# Fitting a helical minibinder to a cold shock protein

A face made of β-strands poses an awkward chemical problem: aromatic rings lie beside small polar side chains, with charged groups and exposed loop backbone around the edges. A binder has to cover the greasy parts without stripping the polar ones of their hydrogen bonds. Here that face belongs to a CspA-family cold shock protein from Tardiphaga, and a 77-residue minibinder meets it with two helices.

Target sequence: MSDNLTNDGTVFIDGIQAGPVFYWLTLVEETGSVIAEGCISASEELMLRIAASEQVKLQLDEGPTFSLEIEGGASGTRWIRLSKL

Starting binder: QFNLSFLSESEILMEMLHIIFKKVIKKFKEKGEISIVESFIKFLKRILKKIKNSDSADEEVIDYLIYLIDELEKLLQ

The two are predicted to dock like this:
């Protein structure tokens, strides 16, 4: 079983599809609501919108959707955390 | 007034990638999982492609990405 998830995903801002990202995520073993952390890469425009928003969600490939929080990084490549909705 | 020298966006990115690189190496040495190395290489190559297609490409960032990819590929032999 892979501990890492790497693929294209879709960001939603305030419930509206905002654009694609590429993610590199590591599953977090035992943290309250946080399920993964890692990086996303996206256009600089999309990243600015993500950074300016409070209600951001990431849908992994064709899979589940999680709450997304930016933790660091620069420009179009940021460190993030994913949490259960 | 209060003005700190800011790290450039390129320097911040490279610092973040360096930290992740060290974590990937540590996890590889601890668990032997090839997949975390392979996935990080895939991620770095995607970033490299995006930056090379940018009008504002920073050669130092490009060189650093190539260096990191090469080092990771060496781990896989």
């Amino acid at each position: 079983m892979s501990d890492n998830l790497t693929n294209d995903g879709t960001v939603f801002i305030d419930g509206i599809q905002a654009g694609p990202v590429f993610y590199w995520l590591t599953l977090v073993e035992e943290t309250g609501s946080v399920i993964a952390e890692g990086c996303i890469s996206a256009s600089e425009e999309l990243m600015l919108r993500i950074a300016a928003s409070e209600q951001v969600k990431l849908q992994l490939d064709e899979g589940p959707t999680f709450s997304l929080e930016i933790e660091g990084g620069a420009s179009g490549t940021r460190w993030i955390r994913l949490s259960k909705l | 007034q209060f003005n700190l020298s800011f790290l450039s966006e390129s320097e911040i990115l490279m610092e973040m990638l360096h930290i992740i690189f060290k974590k990937v190496i540590k996890k590889f040495k601890e668990k032997g999982e090839i997949s975390i190395v392979e996935s990080f290489i895939k991620f770095l190559k995607r970033i490299l492609k995006k930056i090379k297609n940018s009008d504002s490409a920073d050669e130092e960032v490009i060189d650093y990405l190539i260096y990191l990819i090469d080092e990771l590929e060496k781990l896989l032999q």

Nothing here is measured in a laboratory: structures and outcomes alike are computed predictions. Every mutation is in the binder, and each trial is made in and compared with the parent, the best design so far.

## 1. I36L

Should I36L be adopted, the target is predicted to be held more weakly. Binder Ile36, on helix 2, only grazes target Trp24, and leucine is similarly tentative against target Asn4, Trp24 and Thr26. These faint contacts do not explain the loss. The starting design remains the parent.

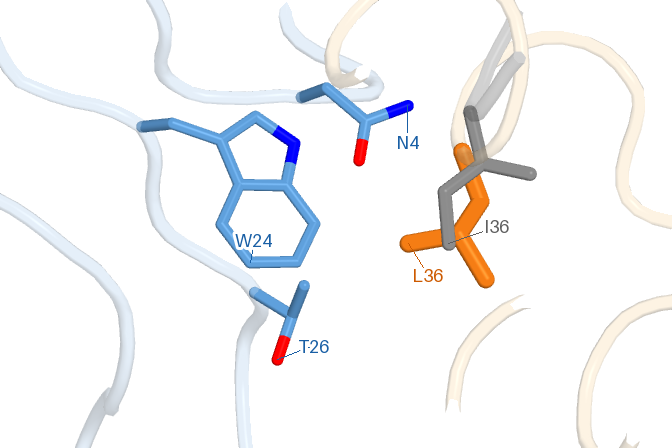
I36L beside target Asn4, Trp24 and Thr26, with the old side chain gray, the new one orange and the target's residues blue. Each close-up shows one of several predicted models, with close polar atoms joined by dashes; the text counts only contacts that most of the models share.

## 2. F40K

Predicted affinity after F40K stands far below that of the parent. Binder Phe40, on helix 2, rests against target Trp24, whereas the variant cannot be placed reliably on the target. Replacing an aromatic ring with a charged chain probably removes nonpolar packing and adds a desolvation cost. Phe40 stays.

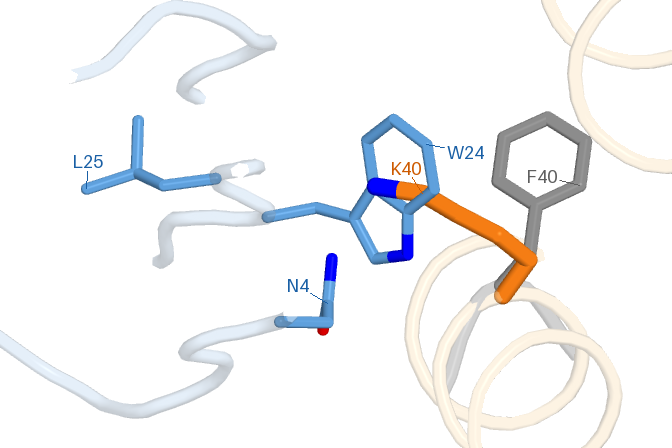
F40K laid onto the parent's pose, with target Asn4, Trp24 and Leu25.

## 3. L13F

L13F is expected to render the binder far less potent at binding the target. Binder Leu13, on helix 1, sits against target Thr77; with phenylalanine, no dependable complex emerges. Both residues are hydrophobic, so the likely problem is the shape of the broad, rigid ring. The mutation is dropped.

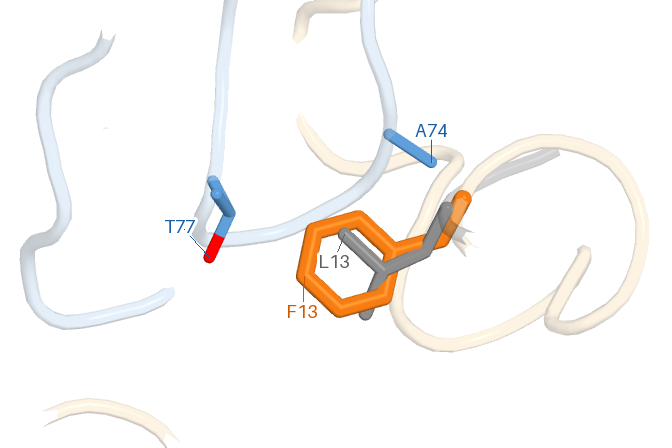
L13F laid onto the parent's pose, with target Ala74 and Thr77.

## 4. F40I/R46S

For F40I/R46S, the computed verdict is strongly destabilizing for binding. In the parent, Phe40 meets target Trp24, while Arg46, also on helix 2, lies against target Phe22 and forms a salt bridge with target Asp8. The variant's placement is uncertain, and either mutation could be responsible. Neither is kept.

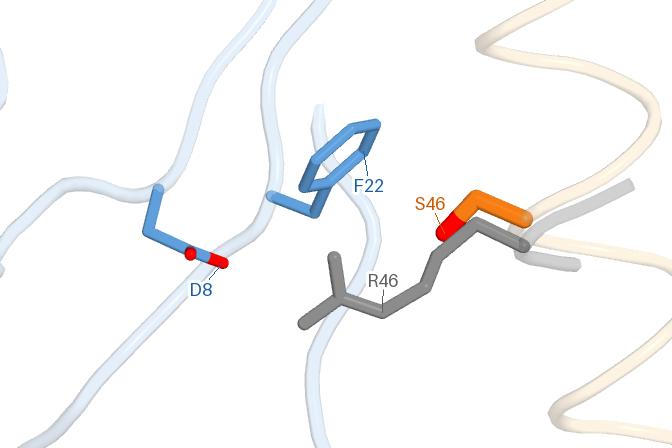
R46S with target Asp8 and Phe22.

## 5. R46H

It seems that R46H, when placed in the parent, is highly favorable to predicted binding. Binder His46 keeps the contact with target Phe22 but gives up the salt bridge to target Asp8. A compact ring may suit this aromatic neighbor better, and exposed salt bridges often contribute little because water competes for both charges. This variant becomes the parent.

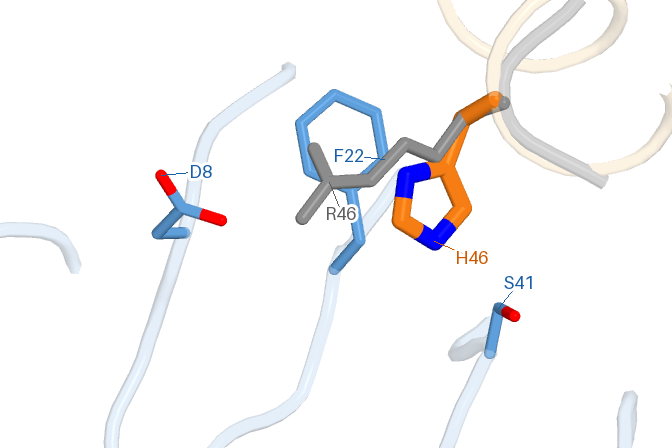
R46H with target Asp8, Phe22 and Ser41.

## 6. I20K/K42Q/F43L

Should I20K/K42Q/F43L be adopted, the target is expected to be held far more weakly. On the parent's helix 1, Ile20 contacts target Trp24 and Trp79. On helix 2, Lys42 meets target Thr6 and Phe22, and Phe43 spans target Phe22, Tyr23, Trp24, Cys39, Ser41 and Thr77.

The variant has no trustworthy binding geometry. A charge beside the tryptophans and the loss of a central ring are both plausible causes. The parent stands.

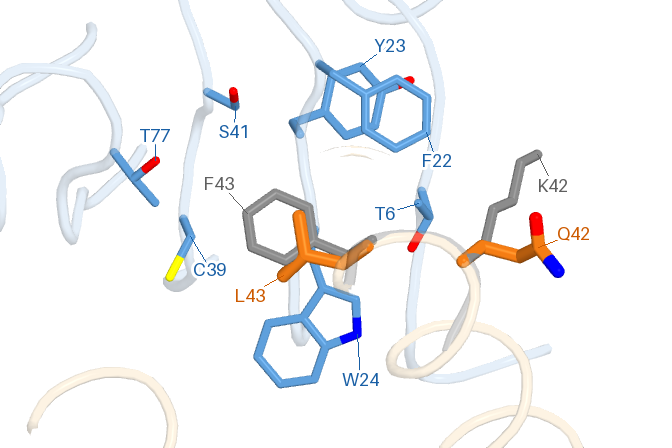
F43L/K42Q laid onto the parent's pose, near target Thr6, Phe22, Trp24 and Thr77.

## 7. I12T/K42D

Modelled affinity after I12T/K42D falls far below the parent's. On binder helix 1, Thr12 still contacts target Gly73 and Ala74, as isoleucine does. Binder Asp42, however, scarcely reaches target Thr6 and Phe22. Losing lysine's long chain may matter, but so may the reversed charge or the added polarity at position 12. Both are discarded.

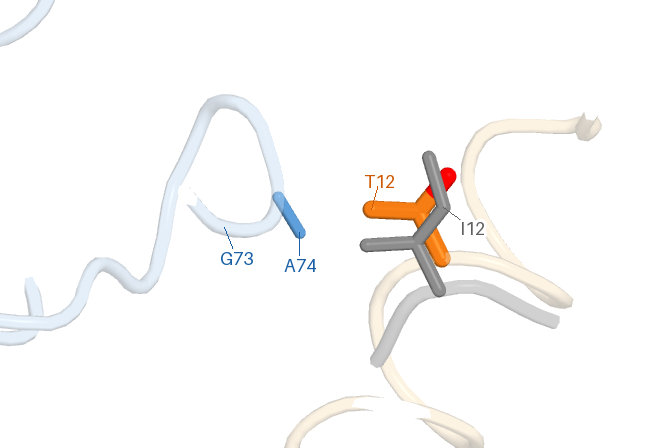
I12T with target Gly73 and Ala74.

## 8. L13I

L13I is predicted to leave the binder much less potent at binding. In this parent, Leu13 contacts target Ala74 and Thr77, but isoleucine keeps only Ala74. Binder Glu9 loses its hydrogen bonds to target Ser75, and binder Met16 trades target Cys39 for Gly73. Branching closer to the backbone appears to shift how helix 1 sits. Leu13 stays.

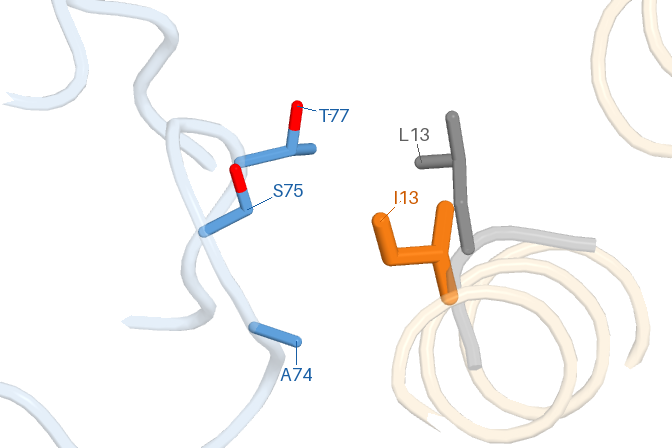
L13I with target Ala74, Ser75 and Thr77.

## 9. S8T/I47L

The change is S8T/I47L, and the computed verdict is stabilizing for binding. Binder position 8, in a loop, makes no lasting target contact either way. On helix 2, Ile47 brushes target Thr77, while leucine also brushes target Ser41. Binder Ser39 and Lys42 gain hydrogen bonds with target Thr6, suggesting a better seated helix, although neither mutation is tested alone. Both enter the parent.

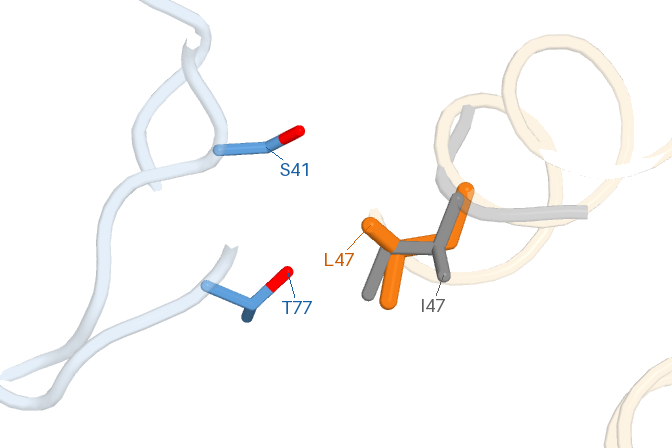
I47L with target Ser41 and Thr77.

## 10. I20F/K27M/S35R

It seems that I20F/K27M/S35R is favorable to predicted binding. Binder Phe20 retains target Trp24 and Trp79 and extends to Glu37, Gly38 and Cys39. Further along helix 1, Met27 settles against target Thr26, which lysine only skims. On helix 2, Arg35 forms a salt bridge with target Asp3, where serine has no steady partner.

Binder Lys23 also gains a salt bridge with target Glu37. The credit cannot be divided among the mutations, and all three are carried forward.

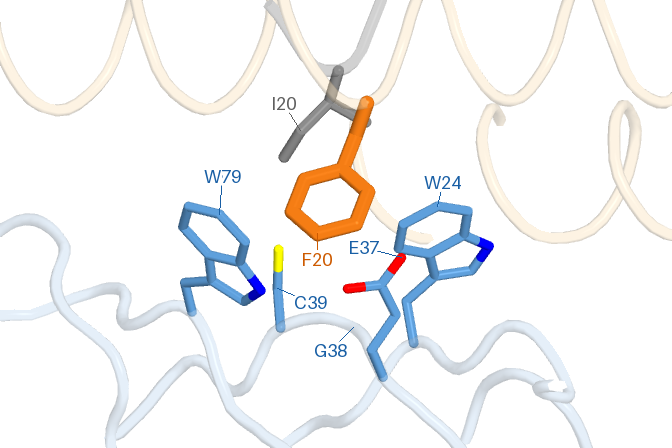
I20F with target Trp24, Glu37, Gly38, Cys39 and Trp79.

## 11. F20L

Should F20L be adopted, the target is predicted to be held about equally tightly. Binder Leu20 keeps target Trp24 and Trp79 but gives up Glu37, Gly38 and Cys39. The ring's wider reach therefore seems to add little: a larger footprint need not mean a better design. The parent keeps Phe20.

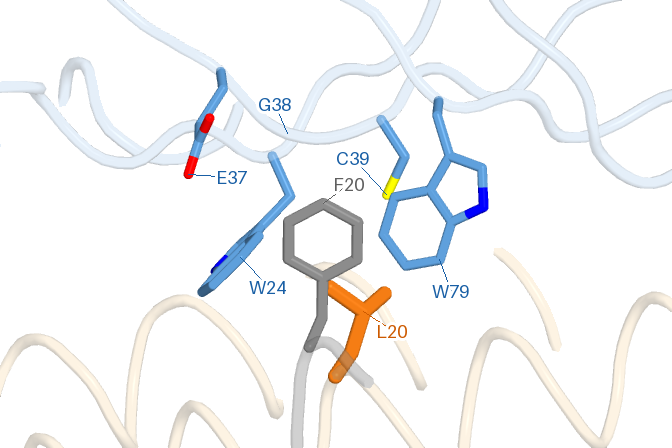
F20L with target Trp24, Glu37, Gly38, Cys39 and Trp79.

## 12. V24I/I36L/F43A

Computed affinity after V24I/I36L/F43A stands far below the parent's. Binder Val24, on helix 1, and Ile36 both touch target Trp24 in the parent, and binder Phe43 covers the middle of the site. The variant finds no reliable position. Alanine would presumably leave a large gap, but I36L is also unfavorable alone in trial 1, so the blame may be shared. None is kept.

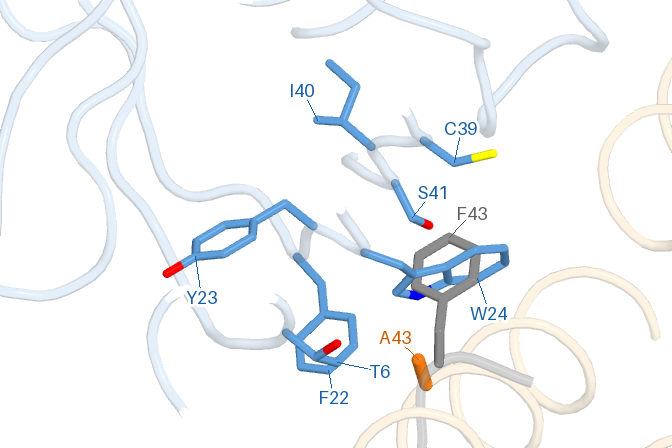
F43A with target Phe22, Tyr23, Trp24, Cys39 and Ser41.

## 13. L13R/H46K/L47R

L13R/H46K/L47R is expected to make the binder far less potent at binding. The parent's Leu13 and Leu47 both lean on target Thr77, while its His46 touches target Phe22 and hydrogen-bonds to target Ser41. No credible complex is predicted for the variant. Three long, positively charged chains probably fit poorly on this uncharged patch, and the parent is unchanged.

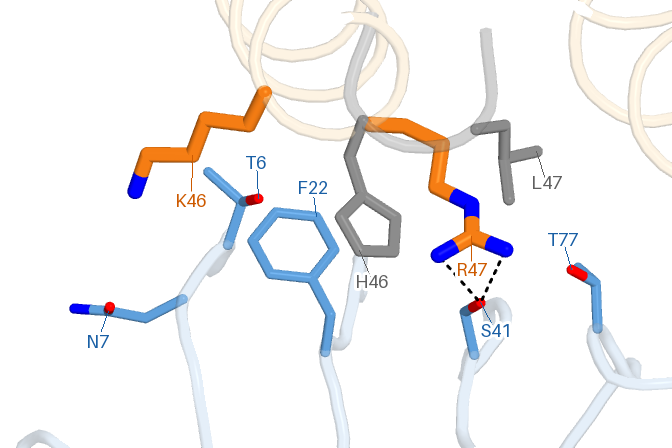
L47R/H46K with target Phe22, Ser41 and Thr77.

## 14. R35Y/I36V

For R35Y/I36V, the modelled verdict is roughly neutral for binding. Binder Tyr35 exchanges the salt bridge to target Asp3 for packing against target Ser2 and Leu5. The shorter Val36 loosens the binder's contact with target Trp24 and Thr26. Both changes may be mild, or they may offset each other. Neither is adopted.

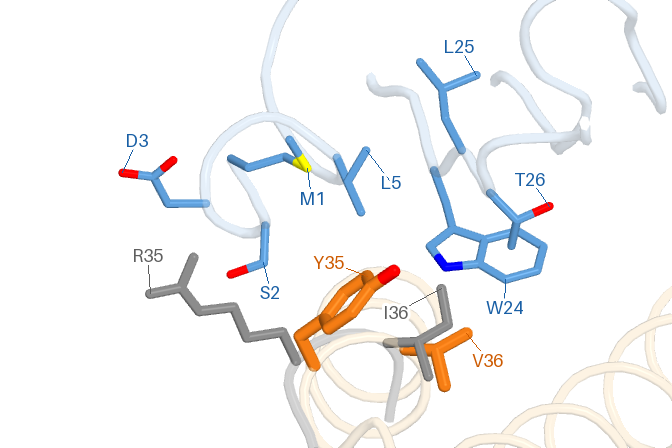
I36V/R35Y with target Ser2, Asp3, Leu5, Trp24 and Thr26.

## 15. K23I/R35P/F40L

Placed in the parent, K23I/R35P/F40L appears unfavorable to predicted binding. Binder Ile23 and Pro35 lose the salt bridges to target Glu37 and Asp3, respectively. Binder Leu40 still meets target Trp24, but binder Phe20 withdraws from target Glu37 and Gly38. Lost charge pairing, proline's effect on the helix or the smaller residue at 40 could each contribute. The parent stands.

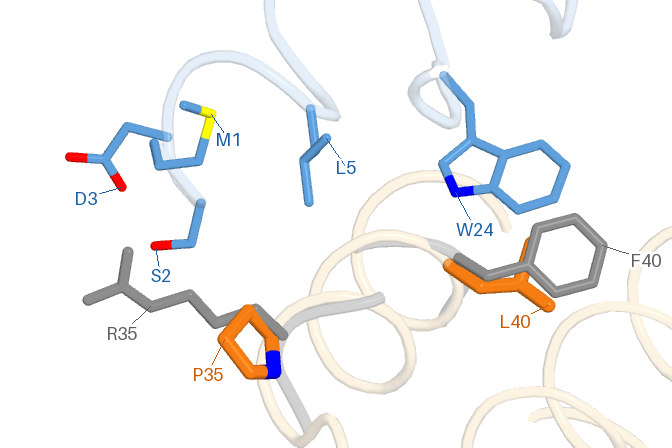
R35P/F40L with target Ser2, Asp3, Leu5 and Trp24.

## 16. I12F/F20S

Should I12F/F20S be adopted, the target is expected to be held about as tightly as before. Binder Phe12 keeps target Ala74 but loses Gly73, and binder Ser20 retains only target Trp24. Meanwhile, binder Lys23 gains packing and a hydrogen bond with target Thr26. Compensation is possible, but the contacts do not fully explain this tolerance. The parent is retained.

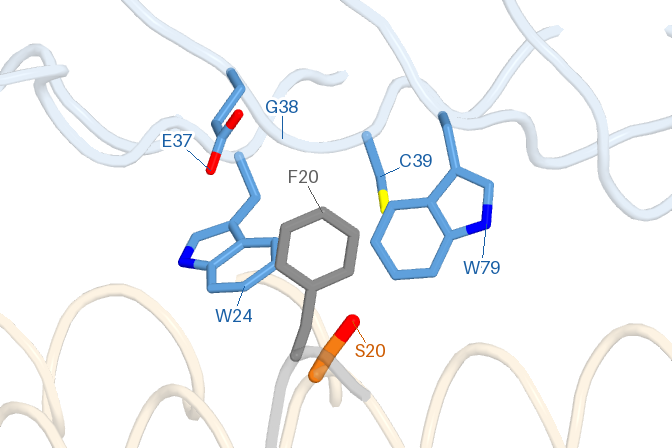
F20S with target Trp24, Glu37, Gly38, Cys39 and Trp79.

## 17. I12L/L13H

Predicted affinity after I12L/L13H lies far below the parent's. Binder Leu12 keeps target Gly73 but loses Ala74, while binder His13 touches target Ala74 as well as Thr77. Binder Met16 also leaves target Cys39. A polar ring at 13 is a reasonable suspect given that position's earlier sensitivity, though this trial does not isolate it. Both mutations are dropped.

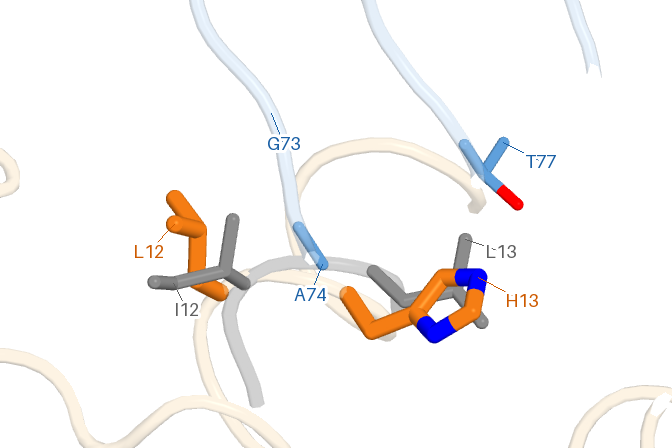
L13H/I12L with target Gly73, Ala74 and Thr77.

## 18. I36G

I36G is predicted to render the binder less potent at binding. Glycine gives up isoleucine's contacts with target Trp24 and Thr26, and binder Met27 loses target Thr26 too. The missing side chain likely loosens this edge of the interface, and glycine's flexibility may weaken the helix. Ile36 stays.

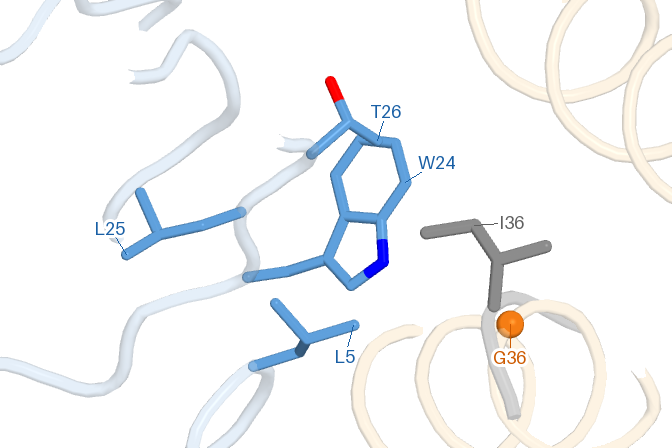
I36G with target Leu5, Trp24, Leu25 and Thr26.

## 19. F43H

The change is F43H, and the computed verdict is strongly destabilizing for binding. Binder Phe43 lies among target Phe22, Tyr23, Trp24, Cys39, Ser41 and Thr77; with histidine, the binder cannot be positioned with any certainty. Aromaticity alone seems insufficient here, probably because histidine is smaller and costlier to remove from water. The parent keeps Phe43.

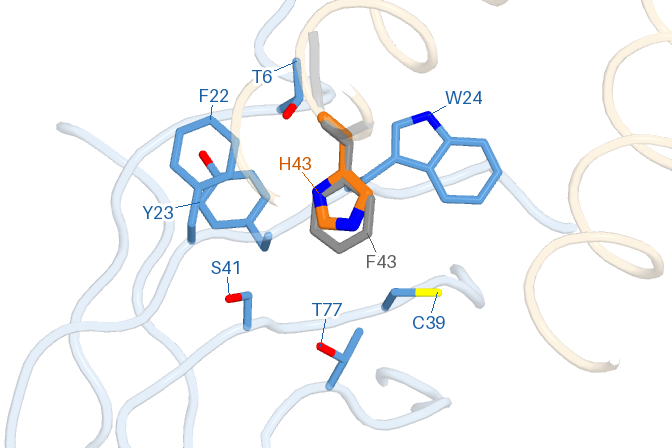
F43H laid onto the parent's pose, with target Phe22, Tyr23, Trp24, Cys39, Ser41 and Thr77.

## What this target wants from a binder

The best design is the one from trial 10. It carries S8T/I20F/K27M/S35R/R46H/I47L and is predicted to bind far better than the start.

Final binder: QFNLSFLTESEILMEMLHIFFKKVIKMFKEKGEIRIVESFIKFLKHLLKKIKNSDSADEEVIDYLIYLIDELEKLLQ

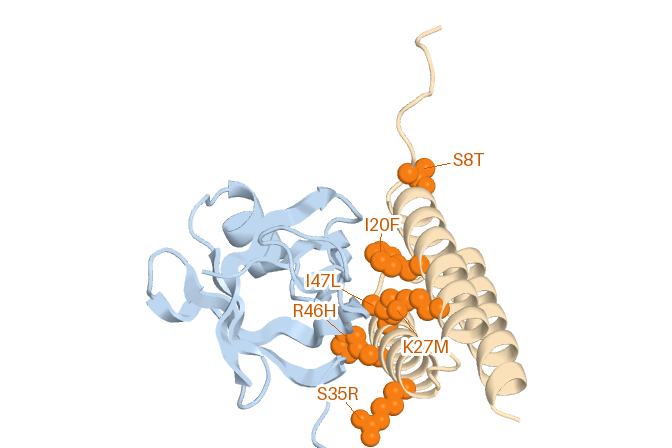
The final complex, with the target pale blue, the binder pale orange and the side chains that differ from the start as orange spheres.

The predictions favor a hydrophobic center of closely matched shape: binder Phe43 across the strands, Phe40 against target Trp24, and Leu13 against target Thr77. Binder Met16 and Val24 extend this surface, and binder Glu9 and Lys50 hydrogen-bond to target loops, though none of these four is tested alone.

Around that center, the clearest predicted gain comes from histidine in place of arginine at binder position 46, beside target Phe22. Binder position 36 favors isoleucine over leucine or glycine, with valine tolerated alongside R35Y. Binder Thr8, Phe20, Met27, Arg35 and Leu47 are supported only as members of groups. Positions 20 and 35 look adaptable: the first accepts leucine, or serine together with I12F, and the second accepts tyrosine together with I36V.

The predictions disfavor lysine at binder position 40, histidine at 43, and even hydrophobic substitutes such as isoleucine or phenylalanine at 13. They also disfavor the combinations that put charges on the nonpolar face, place aspartate at 42, or remove both peripheral salt bridges. Overall, they favor preserving the central side chains and varying those around them.